Editing a minibinder against Protein yippee-like

The target was Protein yippee-like, from Caryophyllales.

Target sequence: MANESRVYSCNNCLNPVAFSKHLLSKAFVAKSGRAAMFGETMNVTVGEKTVKKLMTGDFTVGEIYCAKCGQVLGWKYFQAHQPNQVYKEGKFILELAKLVKSA

Starting binder sequence: GAKEQIEFYKATKKFLKDNPEVLKEESKEFLAALRANGYNTEPLEDEDEEERREFLLYTVAVYYMLKLQGKKPLKNTEADGPFFLQ

Predicted structure:
Amino acid sequence: MANESRVYSCNNCLNPVAFSKHLLSKAFVAKSGRAAMFGETMNVTVGEKTVKKLMTGDFTVGEIYCAKCGQVLGWKYFQAHQPNQVYKEGKFILELAKLVKSA
Amino acid sequence: GAKEQIEFYKATKKFLKDNPEVLKEESKEFLAALRANGYNTEPLEDEDEEERREFLLYTVAVYYMLKLQGKKPLKNTEADGPFFLQ
């Protein structure tokens, strides 16, 4: 509750990209390190959809880019190819190593 | 099938939650496997105890699910997260 108003920003250009109140899970991992799932993001663009094989199955995803500087920040799930993974559809994964929190 | 995977995942999470010493030891193996495959698994700077425990529970449960399927963590590509939200 105390962190619901915090902002996560791109660590390269300080563009705000997510509010902590939309954080759903910190239990994700990306190649760059720890990652988190958010229900909403802002000031990002999402790239072309591709099918990728991730640890829990195949997904159609798009890369998330910082709208200001273009840094790749993570991925958006568009489609889960296994039924037990559908909770991820429409959600955004942001790589925490590429973000800074505001005070 | 999917129902069996869900039941196994839930049972594994419950067992590890009830047995913190096992969780601590088993999480070492999975984290080492991820690091050997090029993933950075360093703790988050502002992670509290609850968040750390949730991450460890996720890592061990995913590791066991992959082992039962005869799979290994993906080599130096994108990773992923829990099979189910809590």

Every structure and outcome here reflects a computer prediction of the interface, not a laboratory measurement.

Let's talk first about L44Y and D80W. The binder's L44 rested on target R34 and L96, while its loop residue D80 hydrogen-bonded to target V29, T56 and Y77 and paired with K88. The edits were predicted to hurt binding badly against the starting design, our baseline. No reliable pose emerged, plausibly because tryptophan could not sustain aspartate's polar network.

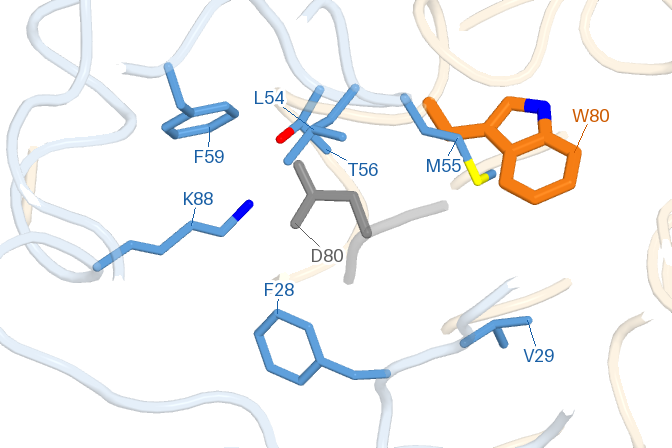
D80W is overlaid on the earlier pose near target V29, T56 and K88, with the old side chain gray, the new orange and the target's residues blue. Only one of the repeated predictions is pictured each time, with dashes for its possible hydrogen bonds; some don't hold up in repeat predictions, and the text doesn't count them.

Round two made N40W and F55S, where the binder had touched target G33 from a loop, and A27, V29 and R34 from helix 3. Carrying these, the binder was severely impaired in predicted binding. It could not be placed confidently, perhaps because serine left a nonpolar patch uncovered or tryptophan crowded the loop.

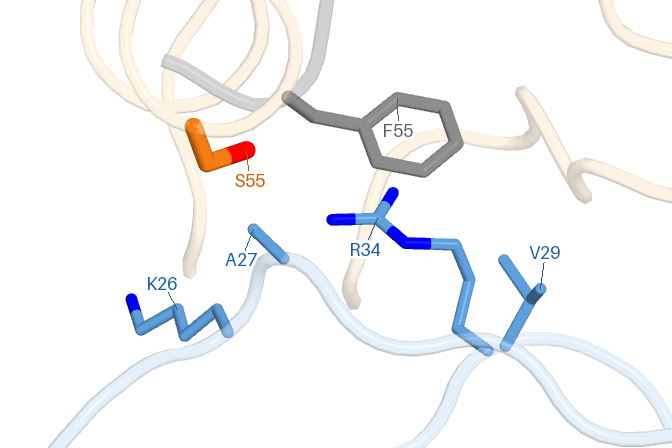
F55S is shown with target K26, A27, V29 and R34.

Next came Y58F and F84S, at binder residues that had leaned on target A27 and N84, respectively. For the modelled complex, this was roughly affinity-neutral, and the baseline stayed. F58 met target M55 and S84 grazed target Y87, suggesting that neither the old hydroxyl nor the ring at 84 was essential.

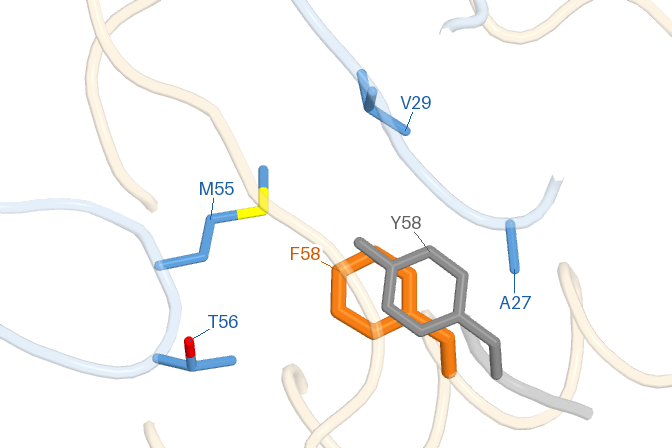
Y58F appears beside target A27, V29, M55 and T56.

Round four tried E78F and F83K in the binder's tail. E78 had formed a salt bridge with target K52, and F83 had lain against target T56. Compared with the baseline, the pair was predicted to reduce affinity sharply. No dependable pose remained, and losing the charge pairing may have contributed.

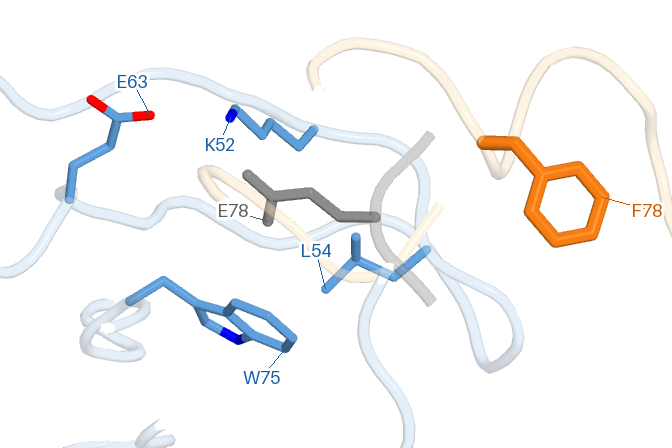
E78F is laid onto the earlier pose near target K52, L54, E63 and W75.

D46R and Y58V then replaced the binder's salt-bridge partner for target K101 and a helix 3 contact with target A27. In prediction, this looked like a far worse binder than the baseline. Its placement was uncertain, but arginine facing lysine would be expected to turn attraction into repulsion.

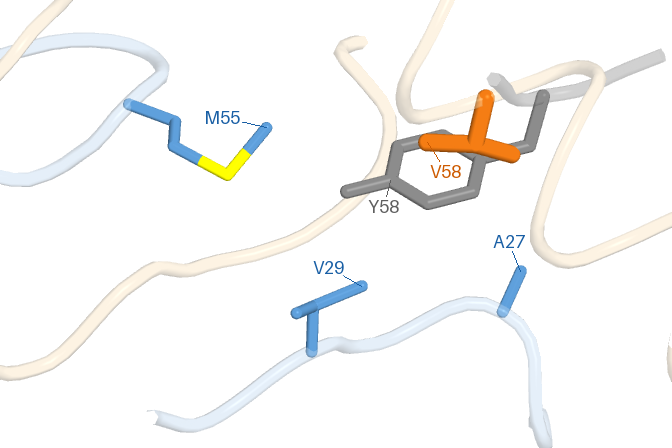
Y58V is drawn with target A27, V29 and M55.

Let's turn to S27A and Y39F. The binder's S27, in helix 2, had no lasting target contact, and its loop residue Y39 touched target K31. The edits greatly helped predicted binding and became the baseline. F39 spread across target V29, A30 and K31, while the new alanine stayed out of steady contact. Better packing or alanine's preference for helices could have been responsible.

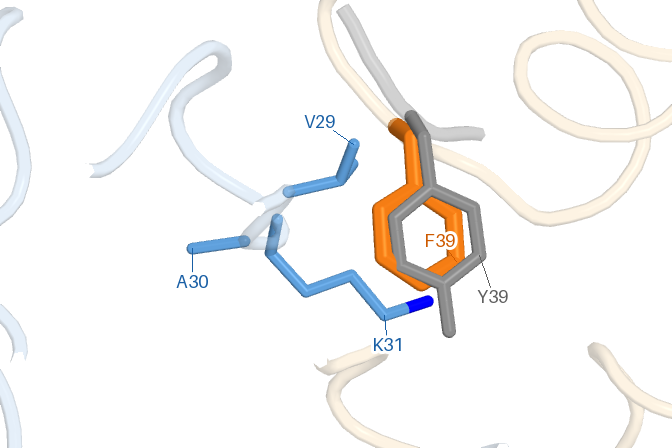
Y39F is shown beside target V29, A30 and K31.

Round seven combined V62I and F83N. The binder's V62, in helix 3, had touched target M55, and its F83 had covered target T56 and Q85. With these edits, computed binding fell far below the baseline. I62 still met M55, while N83 hydrogen-bonded to Q85 but left T56. Either the bulkier helix residue or the altered tail could have disturbed the fit.

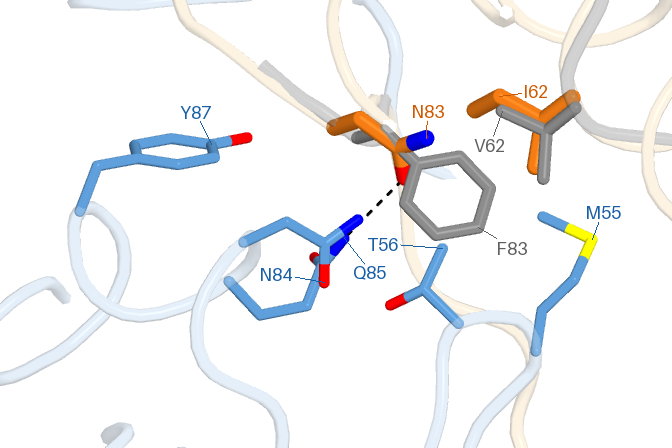
F83N and V62I appear with target M55, T56 and Q85.

A2L and Y58K followed, in binder helices 1 and 3, where the old residues met target N84 and A27. The change was about neutral for modelled affinity and was not kept. L2 also reached target P83, and K58 still lay on A27, probably using its hydrocarbon stem in place of the ring.

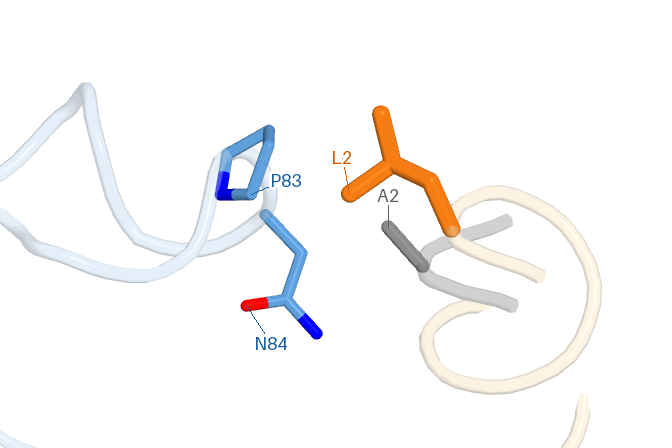
A2L is drawn beside target P83 and N84.

Round nine made N37A and E42K. The binder's N37 had a backbone hydrogen bond to target K31, and its E42 skimmed target R34. The pair was predicted to reduce affinity greatly. The backbone bond survived, but K42 had no steady partner, and binder D46 lost target K101. Added positive charge near R34 may have displaced the loop.

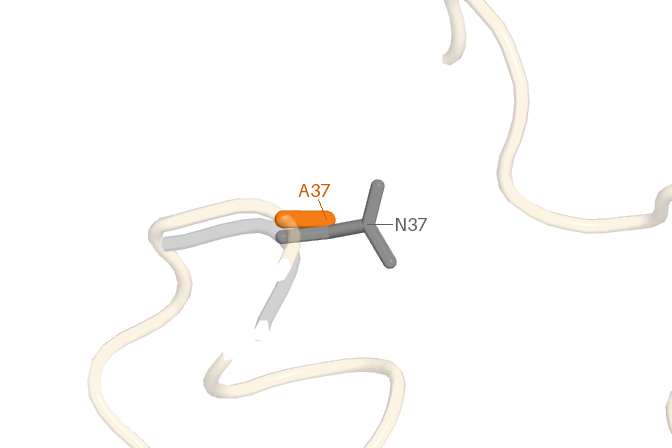
N37A is shown with no target residue near enough to draw.

Then came F83L and F84N, replacing binder rings that had rested on target T56 and Q85 and brushed Y87, respectively. The variant looked neither better nor worse in prediction, so the baseline stood. L83 kept the T56 packing and the backbone bond to Q85, suggesting that aromatic rings were dispensable here.

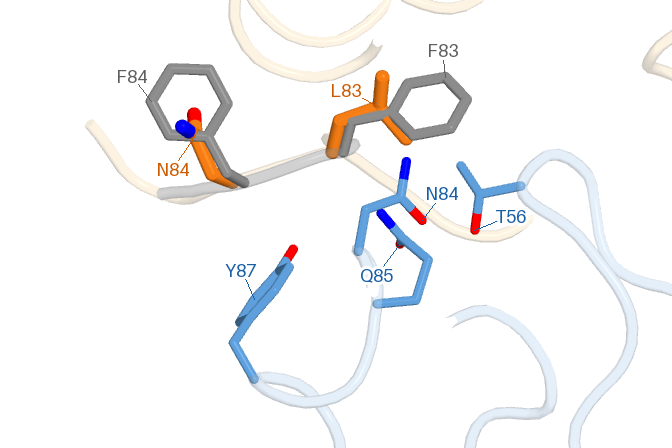
F83L and F84N appear with target T56, N84, Q85 and Y87.

Let's consider A2S and E78D. The binder's A2 had touched target N84, while its E78 both packed against and charge-paired with target K52. These edits hurt predicted binding. S2 added a backbone hydrogen bond to N84, and D78 kept the salt bridge without the packing, so glutamate's extra length may have mattered.

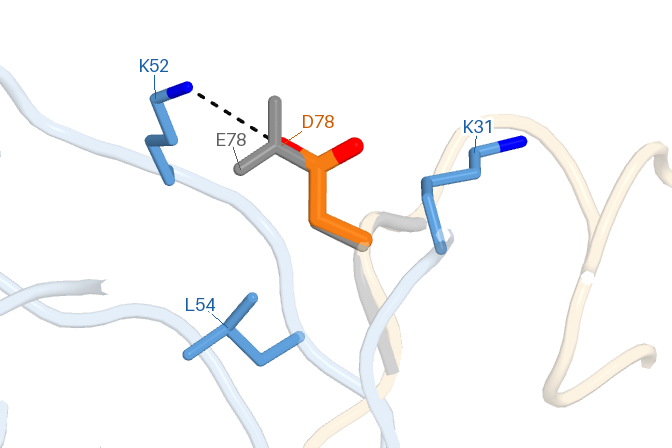
E78D is shown with target K31, K52 and L54.

Round twelve introduced A79F and P82N into the tail. The binder's A79 had touched target V29 and bonded to the M55 backbone, and its P82 had sat on target A27 and F28, with backbone bonds to Y87 and K88. Carrying both edits, the binder was greatly impaired in modelled binding. The new residues made only glancing contacts, suggesting that the tail's shape relied on a small alanine, a rigid proline, or both.

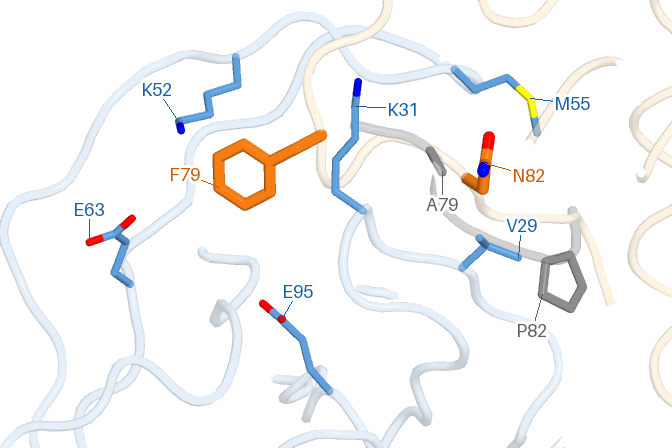
P82N and A79F appear near target V29, K52 and M55, with the old binder laid onto the new pose.

E51R and F84H changed binder residues that had only brushed target K26 and Y87. For the complex, this was a strongly affinity-reducing prediction. H84 remained marginal, but R51 put positive charge beside K26, and the neighbouring binder loop lost contacts with target L96 and K101. Repulsion was a plausible cause.

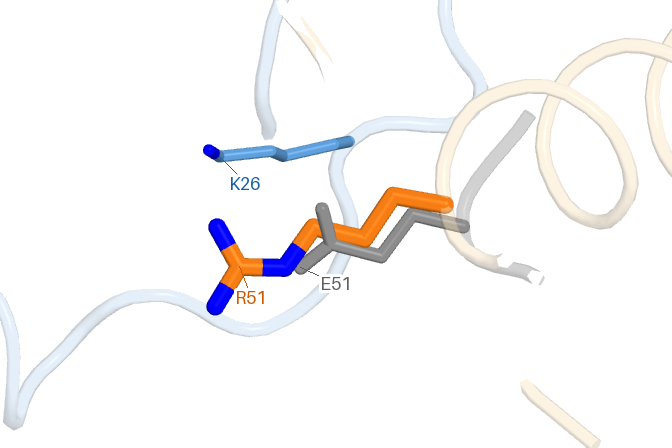
E51R is drawn beside target K26.

Round fourteen made F39Y and F84S. The binder's F39 had covered target V29, A30 and K31, and its F84 had grazed target Y87. The pair was predicted to enhance affinity greatly and became the baseline. Both positions kept their contacts, which left the gain largely unexplained. Elsewhere, binder F30 and V62 gained packing on target M55 and T56, and the tail's backbone bonds rearranged.

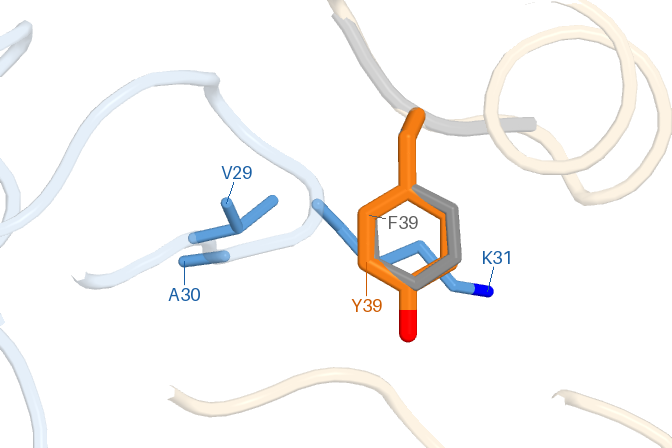
F39Y appears with target V29, A30 and K31.

Next were Y63F and F83T. The binder's Y63, in helix 3, had skimmed target M55, and its F83 had lain across target T56, N84 and Q85. The modelled variant looked about as good as the baseline and was not adopted. F63 stayed peripheral, while T83 packed and hydrogen-bonded with Q85, perhaps offsetting the lost ring.

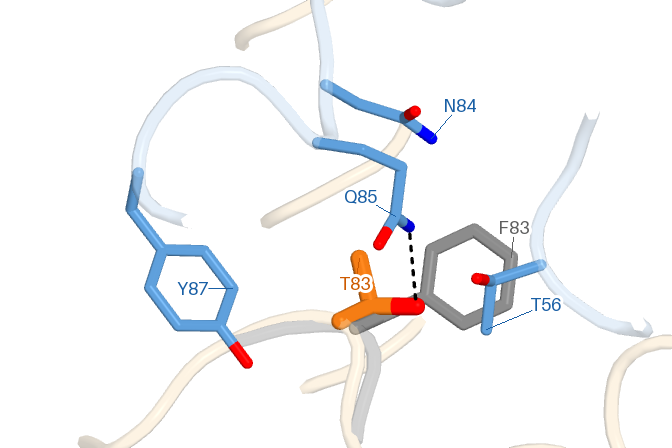
F83T is shown with target T56, N84, Q85 and Y87.

Let's take L34V and L44Y. These binder leucines had touched target V29 from helix 2, and R34 and L96 from the following loop. The edits hurt predicted binding severely. V34 lost its contact, and although Y44 additionally reached target K26, binder N40 lost hydrogen bonds to target K31 and S32. Valine may have been too short, or tyrosine too bulky.

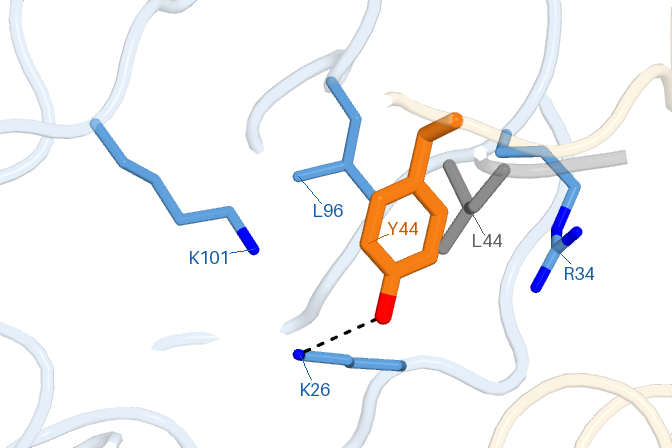
L44Y is drawn with target K26, R34, L96 and K101.

Round seventeen paired G38F with L44V. The binder's loop residue G38 had scarcely met target K31, and its L44 rested on target R34 and L96. With these edits, predicted binding was far weaker than the baseline's. Local contacts persisted, but binder F30 and V62 slipped off target M55 and T56. Losing glycine's flexibility or leucine's reach might have shifted the binder.

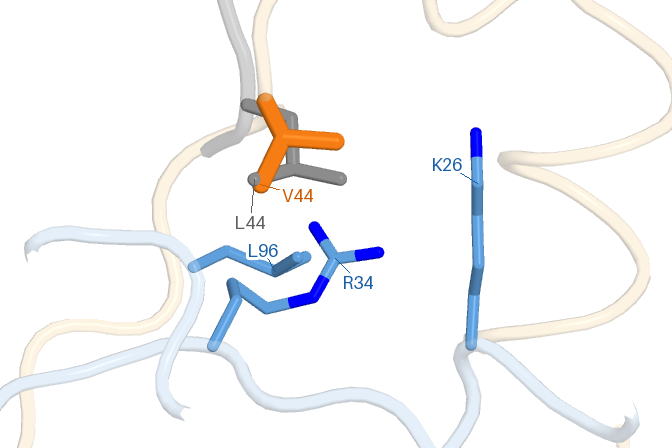
L44V appears beside target K26, R34 and L96.

The best design came from round fourteen, with a confident interface and far better predicted binding than the start. Because Y39 had been restored, it differed only by S27A and F84S. Neither made substantial target contact or was tested alone, so their joint benefit was probably indirect.

Final binder sequence: GAKEQIEFYKATKKFLKDNPEVLKEEAKEFLAALRANGYNTEPLEDEDEEERREFLLYTVAVYYMLKLQGKKPLKNTEADGPFSLQ

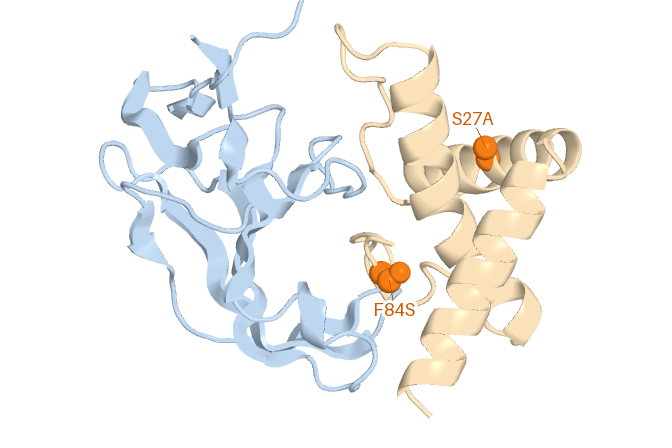
The final complex shows the target in pale blue and the binder in pale orange, with side chains changed from the start as orange spheres.

So what did this target want? The predictions favored acidic binder residues facing its basic ones: D46 at K101, E47 at R34, E78 at K52 and D80 at K88, with D80 also hydrogen-bonding to target T56 and Y77. They favored nonpolar packing from binder L34, Y39, L44 and F55 around target A27, V29, R34 and L96, and a tail retaining small A79 and rigid P82. Binder positions 58, 83 and 84 each tolerated several side chains.

Because edits came in pairs, individual blame remained uncertain. Still, the predictions favored avoiding positive charge at binder positions 42, 46 and 51, bulky rings at 38, 40 and 78 through 80, and either tyrosine or valine in place of L44.